Changing a nanobody against a thioredoxin-like protein

The target was a thioredoxin-like protein from Leucosporidium creatinivorum.

Target sequence: MPVTIIKTENQYKDVIASKGRAVIQYTAPWDEPSKAIKPKFDEFAQKYGAEDAKFYRADISDQQDVAMTSGVKNPIFRFYQDGKQVEEHHFDRYEALERALGKFFGKH

Starting nanobody, numbered sequentially along the chain: EVQLVESGGGLVQTGDSLRLSCAASGSTSSVKMYAWFRQAPGKQRELVARVFNKGGTYYADFAKVRFTISRDTAKQTVYLQMSSLRPEDTAVYYCAVGEGEDAYWGQGTQVTVSS

Structure prediction before any mutation:
């Protein structure tokens, strides 16, 4: 399924409170690792995305309300299950990201 | 299409204050956030502070007490007021903005704090 772009604080709150599993890629235009990994994250969303396994992106330089409410100051990945943040990881190589996604979304 | 020029760096002593300036020019109307970064020798570049056009600010832990980010919107200028400087604050300080997926950086200004 395609990556959903988070544009508002209300959307962000709905995403992190939803049932099922979600991953949010927090990005910034000055962060080359997050920009480089973005196409691969989009590819993983197409391969592994499902109604209970959703992929999101938020640009922390664009959306003040999302950046401030989330408390994210540098690009990172956050993983949510049934309304709770369960993991937070920095990935700068796609192989580590793919392993984490496989563990989190595995047995589908 | 945004140009950023930092100034105000120099050699100072421990305990001194210093005000850095970042003058922005070009297509600044779509800029939503300005940031200060620093890079010490042999270290990765790190966020110091950021300010959104709506006024929200964020500081790294080391900067919360001693540094203040501010804007003069009329002059298209962003400032970093640094107080109680320490040798570990020695770095090149960079101003940065994001516009869409593009980042624009200034050339940097050197701050050197001696004991």
């Amino acid at each position: 399924m395609p990556v959903t772009i988070i544009k508002t604080e209300n959307q962000y709150k709905d995403v992190i409170a939803s049932k099922g599993r979600a991953v949010i890629q927090y990005t910034a235009p000055w962060d080359e690792p997050s920009k480089a990994i973005k196409p691969k994250f989009d590819e993983f969303a197409q391969k592994y995305g499902a109604e209970d396994a959703k992929f999101y992106r938020a640009d922390i330089s664009d959306q003040q309300d999302v950046a401030m409410t989330s408390g994210v100051k540098n690009p990172i990945f956050r993983f949510y299950q049934d309304g709770k943040q369960v993991e937070e990881h920095h990935f700068d190589r796609y192989e580590a990201l793919e392993r984490a996604l496989g563990k989190f979304f595995g047995k589908h | 299409e945004v140009q950023l020029v930092e100034s105000g760096g120099g050699l100072v002593q421990t305990g001194d204050s210093l005000r850095l300036s970042c003058a922005a020019s070009g297509s600044t109307s779509s800029v939503k956030m300005y940031a200060w970064f620093r890079q010490a020798p042999g270290k990765q570049r790190e966020l110091v502070a950021r300010v959104f056009n709506k006024g929200g600010t964020y500081y790294a832990d080391f900067a919360k007490v001693r540094f203040t980010i501010s804007r003069d919107t009329a002059k298209q200028t962003v400032y970093l007021q640094m107080s109680s400087l320490r040798p570990e604050d020695t770095a090149v300080y960079y101003c940065a903005v994001g516009e869409g997926e593009d980042a624009y950086w200034g050339q940097g200004t050197q701050v050197t704090v001696s004991s």

Nothing was assayed; every structure and every effect on binding below is a model's prediction.

The first candidate carried G98S in the binder's CDR3, where glycine only grazed target P29. Its predicted affinity was about level with that of the starting design, which remained the current lead. The serine made a hydrogen bond to target S61, but such a bond may only repay the cost of taking water away from both partners.

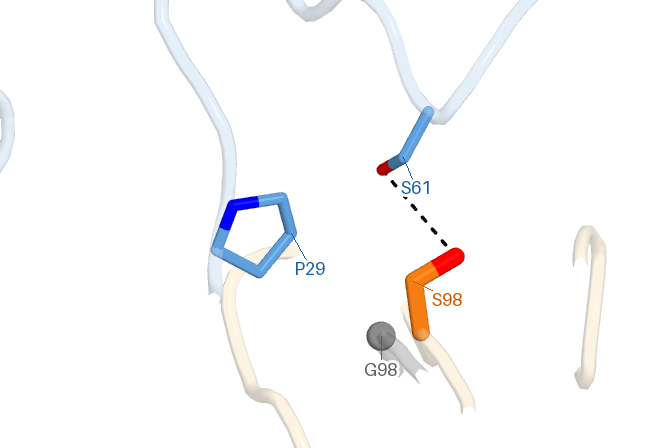
G98S beside target P29 and S61, with the old side chain in gray, the new one in orange and target residues in blue. Only one of the repeated predictions is pictured each time, with dashes for its possible hydrogen bonds; the description keeps to bonds found in a majority of the models.

Next came F52R+D102T. In CDR2, F52 lay against target I60, S61, Q64 and A67, while D102 in CDR3 brushed target P29. Predicted binding was far worse than that of the current lead. The variant could not be placed reliably on the target. Trading a well-packed ring for a flexible, charged chain was the likelier cause, though the two changes were not separated.

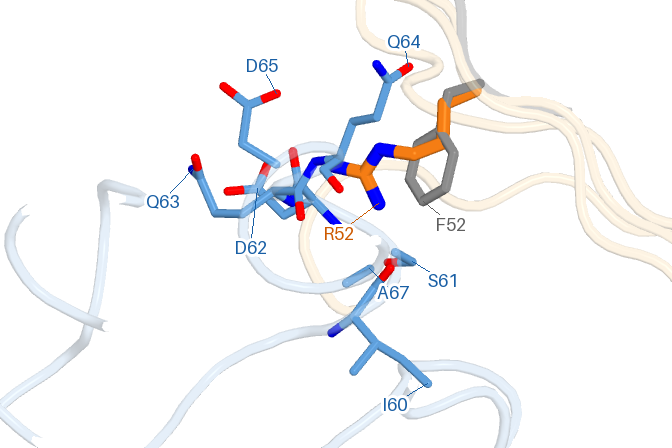
F52R, laid onto the earlier design's pose, with target I60 through D65 and A67.

A103K changed a CDR3 alanine that rested on target P29 and W30. This binder was predicted to hold the target more loosely, and it was dropped. No dependable binding position emerged. Proline and tryptophan offer largely nonpolar surfaces, which probably suited a methyl group better than a long chain ending in a charge.

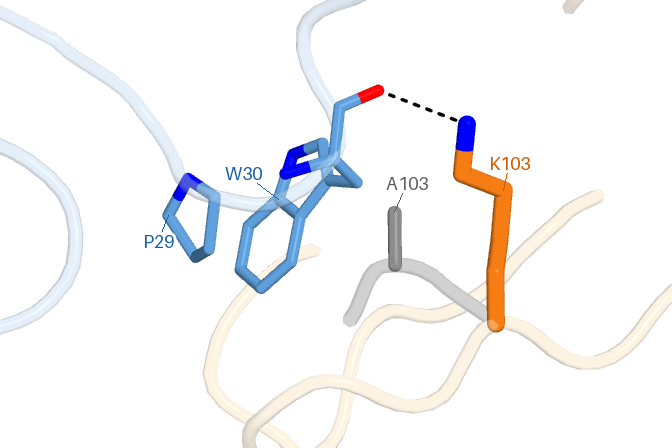
A103K with target P29 and W30.

M33L+A103F paired that position with one in CDR1, where methionine touched target W30 and S61. Weaker binding was computed, so the current lead stayed. L33 kept the contact with target S61 but lost W30, and F103 touched the same two residues as alanine had. Branched leucine may have lacked methionine's reach, or the ring may have crowded its site.

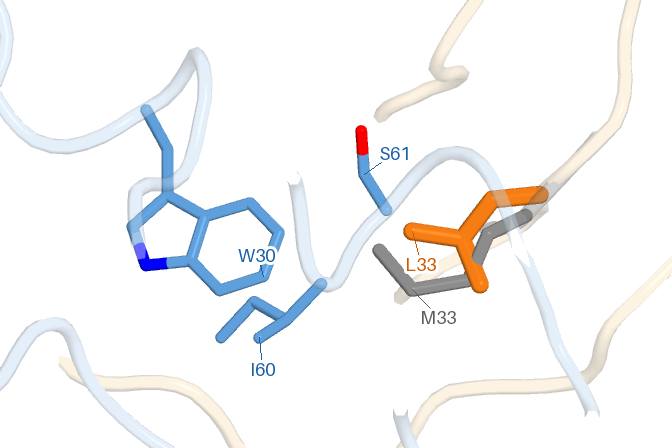
M33L with target W30, I60 and S61.

F52W+Y58E altered two aromatic residues in CDR2. F52 sat on target I60, S61, Q64 and A67, and Y58 leaned on target K73 while hydrogen bonding to the backbone of target G71. Predicted binding moved upward, and this candidate became the current lead. W52 spread across target S61, D62, Q63, Q64 and A67, and E58 touched target M68. Binder R50 gained a hydrogen bond to the target's I60 backbone, while binder K54 left target Q64. The broader ring plausibly covered this loop and the adjoining helix better, although either change could have contributed.

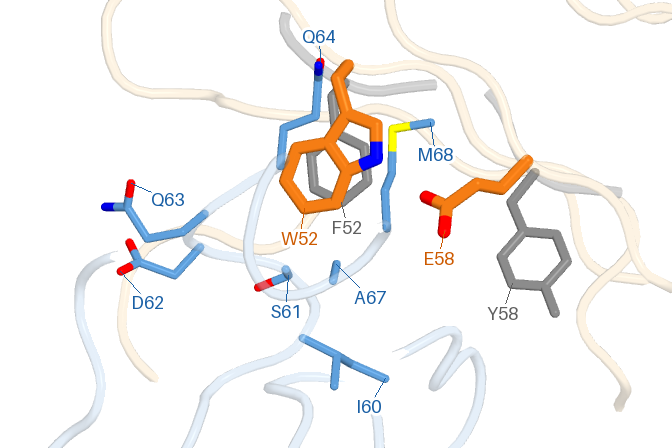
F52W+Y58E with target I60 through Q64, A67 and M68.

M33E replaced the methionine lying against target W30 and S61. The variant showed a gain in predicted affinity and was carried forward as the current lead. Glutamate still touched target S61 and now hydrogen bonded to both residues. A tryptophan ring NH and a serine hydroxyl are natural donors for a carboxylate, which likely explains why a charge suited this spot. Neighboring contacts shifted too: binder W52 gained a hydrogen bond to the target's I60 backbone and reached target M68, while losing Q63.

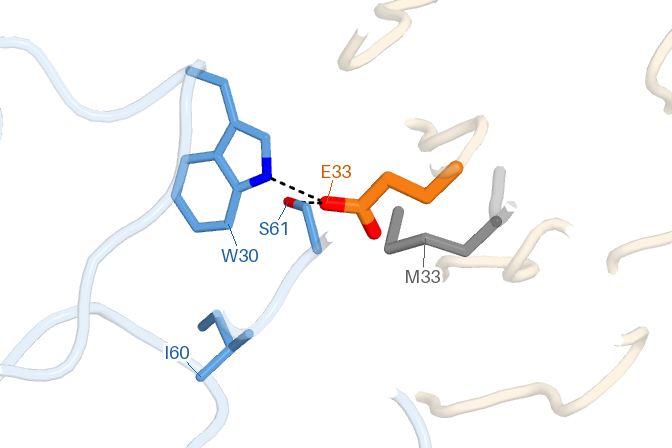
M33E with target W30, I60 and S61.

The following candidate was K32Q+R50Y. K32 in CDR1 formed a salt bridge with target D59 and touched S61 and D62; R50 in CDR2 lay on target I60 and hydrogen bonded to the K73 backbone. Binding was predicted to be worse than that of the current lead. Q32 touched only target D62, and Y50 kept the backbone bond but lost I60. A new salt bridge from binder E58 to target K73 did not make up the difference. Removing two positive charges near an acidic target loop may have hurt, as may the lost packing.

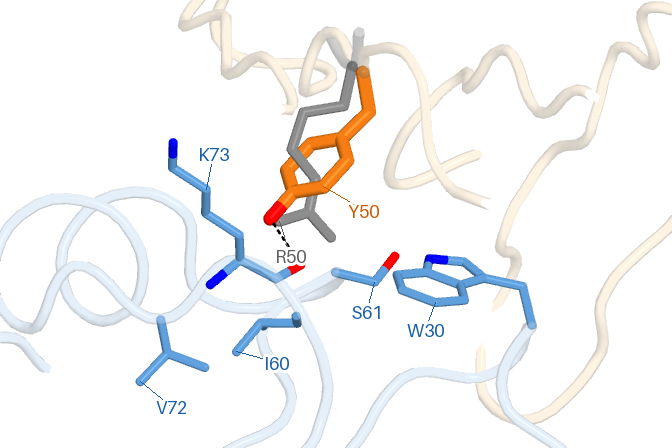
R50Y with target W30, I60, S61, V72 and K73.

E58R+G98S reversed the charge of a residue resting on target K73 and again replaced the glycine at the edge of target P29. The candidate was predicted to bind much like the current lead and was not adopted. R58 touched target M68 and K73 and hydrogen bonded to the V72 backbone; S98 touched target P29 and bonded to S61. Since serine had made little difference alone, position 58 appeared to tolerate either charge.

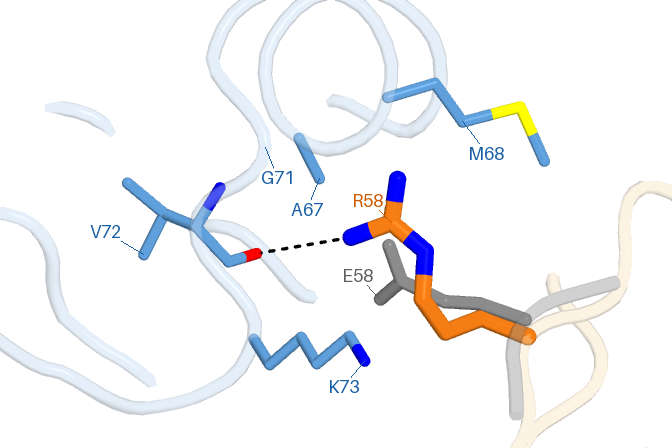
E58R with target A67, M68, G71, V72 and K73.

In W52K+A103L, the outgoing tryptophan had bonded to the backbone of target I60 and S61 and covered S61, Q64, A67 and M68. The alanine had sat on target P29 and W30. Much weaker binding was computed, and the pair was discarded. The model found no convincing arrangement for the complex. Lysine could not supply a ring's flat surface, and leucine may have been too large at 103, but their shares of the loss were unknown.

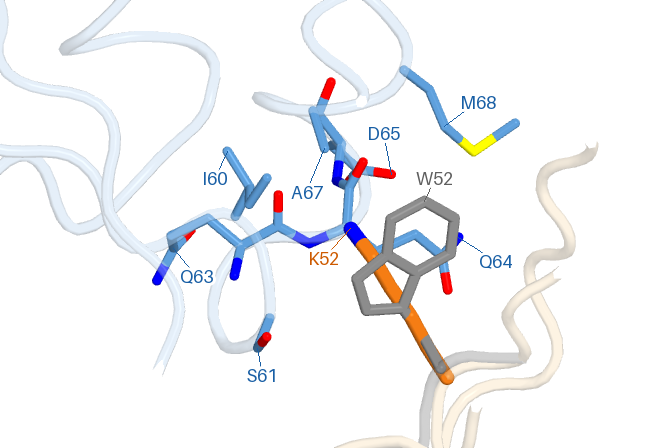
W52K, laid onto the earlier design's pose, with target I60, S61, Q63, Q64, D65, A67 and M68.

K54R changed a CDR2 lysine that formed a salt bridge with target D65. Predicted binding moved in neither direction to any real extent, leaving the current lead in place. Arginine made the same salt bridge, suggesting that either positive side chain could serve this aspartate on the target's helix.

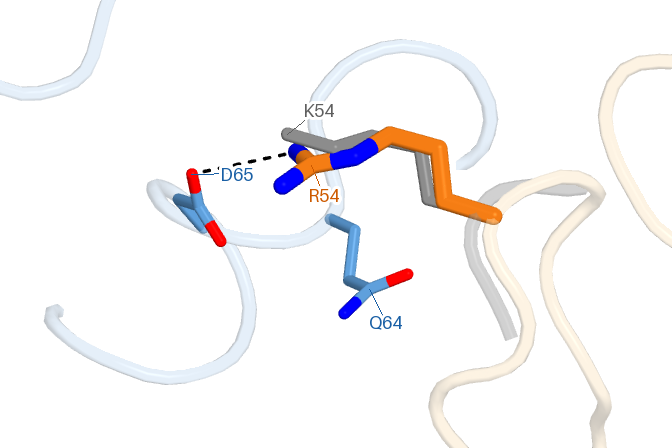
K54R with target Q64 and D65.

E58Y+E101W replaced two glutamates: E58, against target K73, and E101 in CDR3, which formed a salt bridge with target K38. The result was a large loss of predicted affinity, and neither change was kept. Y58 still touched target K73. W101 lay against target K38 and made a backbone hydrogen bond to K35, but the salt bridge was gone, as was a backbone bond from binder Y59 to target K73. Losing the negative charge beside two target lysines was a plausible cause, though restoring tyrosine may also have cost something.

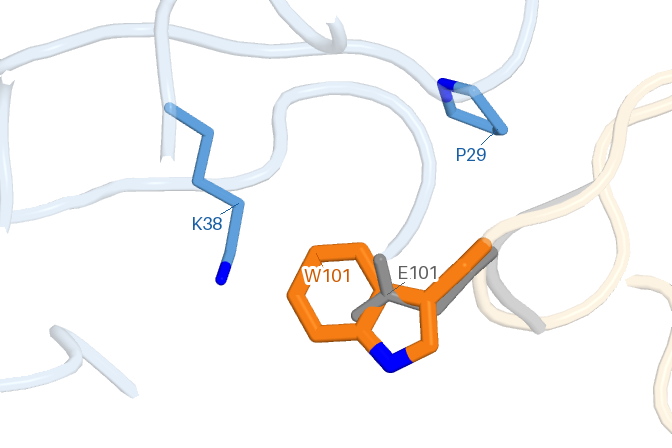
E101W with target P29 and K38.

D102E+A103R changed adjacent CDR3 residues, the aspartate only skimming target P29 and the alanine resting on P29 and W30. Predicted binding fell far below that of the current lead. No trustworthy model of the complex was obtained. Given the result for lysine alone at 103, the long, charged arginine was the stronger suspect.

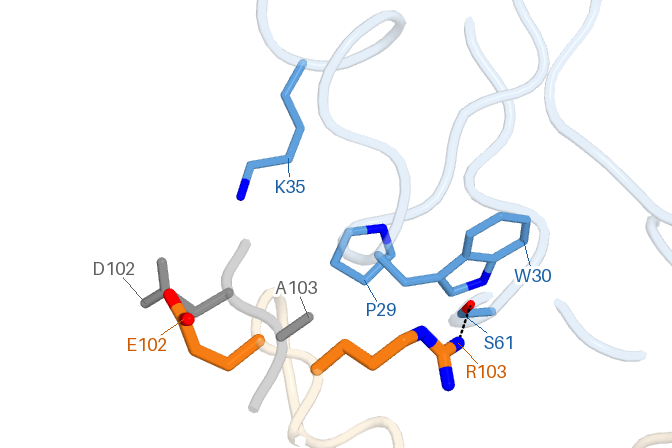
D102E+A103R with target P29, W30, K35 and S61.

E33F+E58Q also removed two glutamates. E33 hydrogen bonded to target W30 and S61, and E58 touched target K73. This binder was predicted to grip the target far more loosely and was set aside. F33 contacted both former partners without bonding to them. Q58 reached target M68 and bonded to the A67 and V72 backbones, while binder R50 and W52 each lost a bond to the target's backbone. As position 58 had seemed tolerant, the likelier problem was a bulky ring replacing the hydrogen bond acceptor at 33.

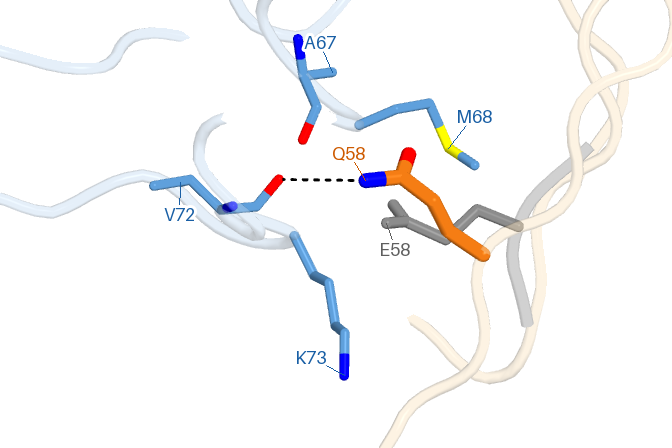
E58Q with target A67, M68, V72 and K73.

W52F+T57I shrank the ring that covered target S61, Q64, A67 and M68 and bonded to the I60 and S61 backbone. It also replaced a CDR2 threonine in marginal contact with target M68. The calculation gave weaker binding, so the current lead was retained. F52 kept the four packing partners but lost the hydrogen bonds, and I57 came no closer to real contact. Binder R50 and E58 also lost their contacts with target K73. This fitted a role for tryptophan's ring NH, which phenylalanine lacks, without ruling out an effect of isoleucine.

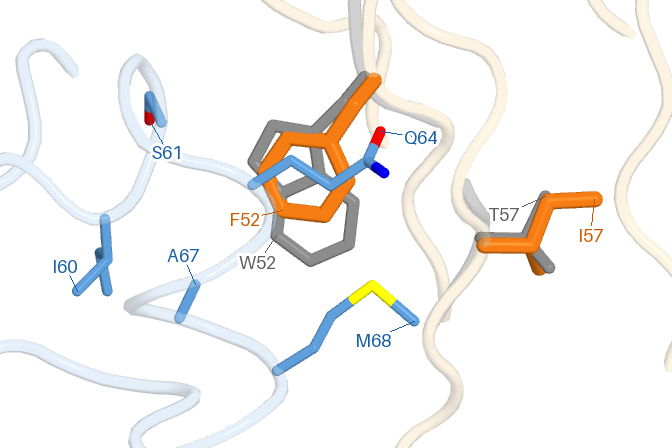
W52F+T57I with target I60, S61, Q64, A67 and M68.

W52H changed only that tryptophan, with its two backbone partners and four packing partners on the target. Predicted binding went sharply downward, and the change was not kept. Histidine touched only target Q64, and new contacts from binder L47, R50 and K54 did not compensate. A small, polar ring apparently could not span the patch, so being aromatic and having an NH was not enough.

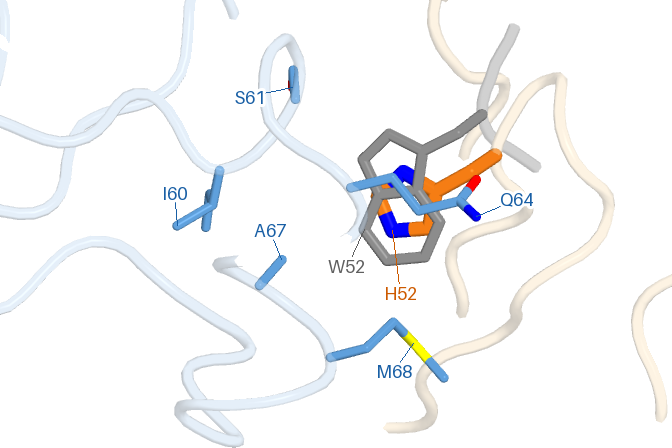
W52H with target I60, S61, Q64, A67 and M68.

K54R+G98A changed the lysine paired with target D65 and the glycine that grazed target P29. Predicted affinity rose, and this candidate became the current lead. R54 kept the salt bridge and A98 settled against target P29, although binder R50 lost its bond to the target's K73 backbone. Because K54R alone had been neutral, the gain probably came from alanine, alone or together with arginine. Its methyl group could meet the proline without serine's cost of shedding water, and may also have stiffened the loop.

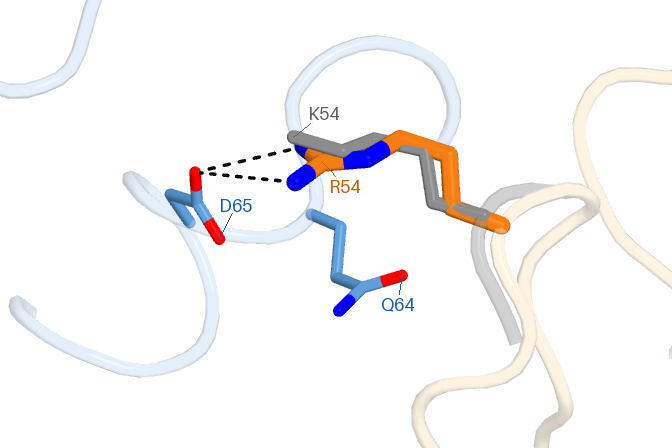
K54R with target Q64 and D65.

That candidate was the best overall. It carried M33E+F52W+K54R+Y58E+G98A and was predicted to bind far better than the starting design, with a confidently modelled interface.

Final sequence: EVQLVESGGGLVQTGDSLRLSCAASGSTSSVKEYAWFRQAPGKQRELVARVWNRGGTEYADFAKVRFTISRDTAKQTVYLQMSSLRPEDTAVYYCAVAEGEDAYWGQGTQVTVSS

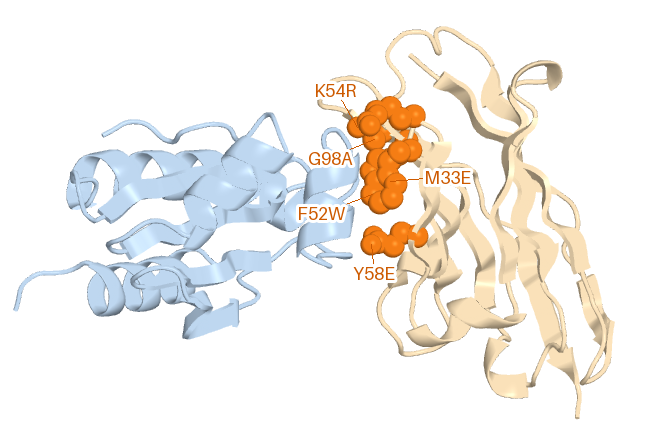
The whole final complex, with the target in pale blue, the binder in pale orange and side chains differing from the start as orange spheres.

For this target, the predictions favored a broad tryptophan at binder position 52, covering target S61, Q64, A67 and M68 and bonding to the I60 backbone. They favored glutamate at 33 to accept hydrogen bonds from target W30 and S61. The target's P29 and W30 suited small nonpolar residues, with alanine at 98 against the proline and alanine at 103 against both, while framework residues F37 and W105 also lay against target W30.

Around that core, the favored designs matched charges: binder K32 with target D59, lysine or arginine at 54 with target D65, and binder E101 with target K38. They also kept binder R50 against target I60. Support for positions 32, 50 and 101 came only from paired changes, and position 58 appeared more flexible. The predictions argued against smaller or charged residues at 52, long or bulky ones at 103, and a nonpolar replacement for E33. An extra hydrogen bond, as serine at 98 showed, did not by itself improve predicted binding.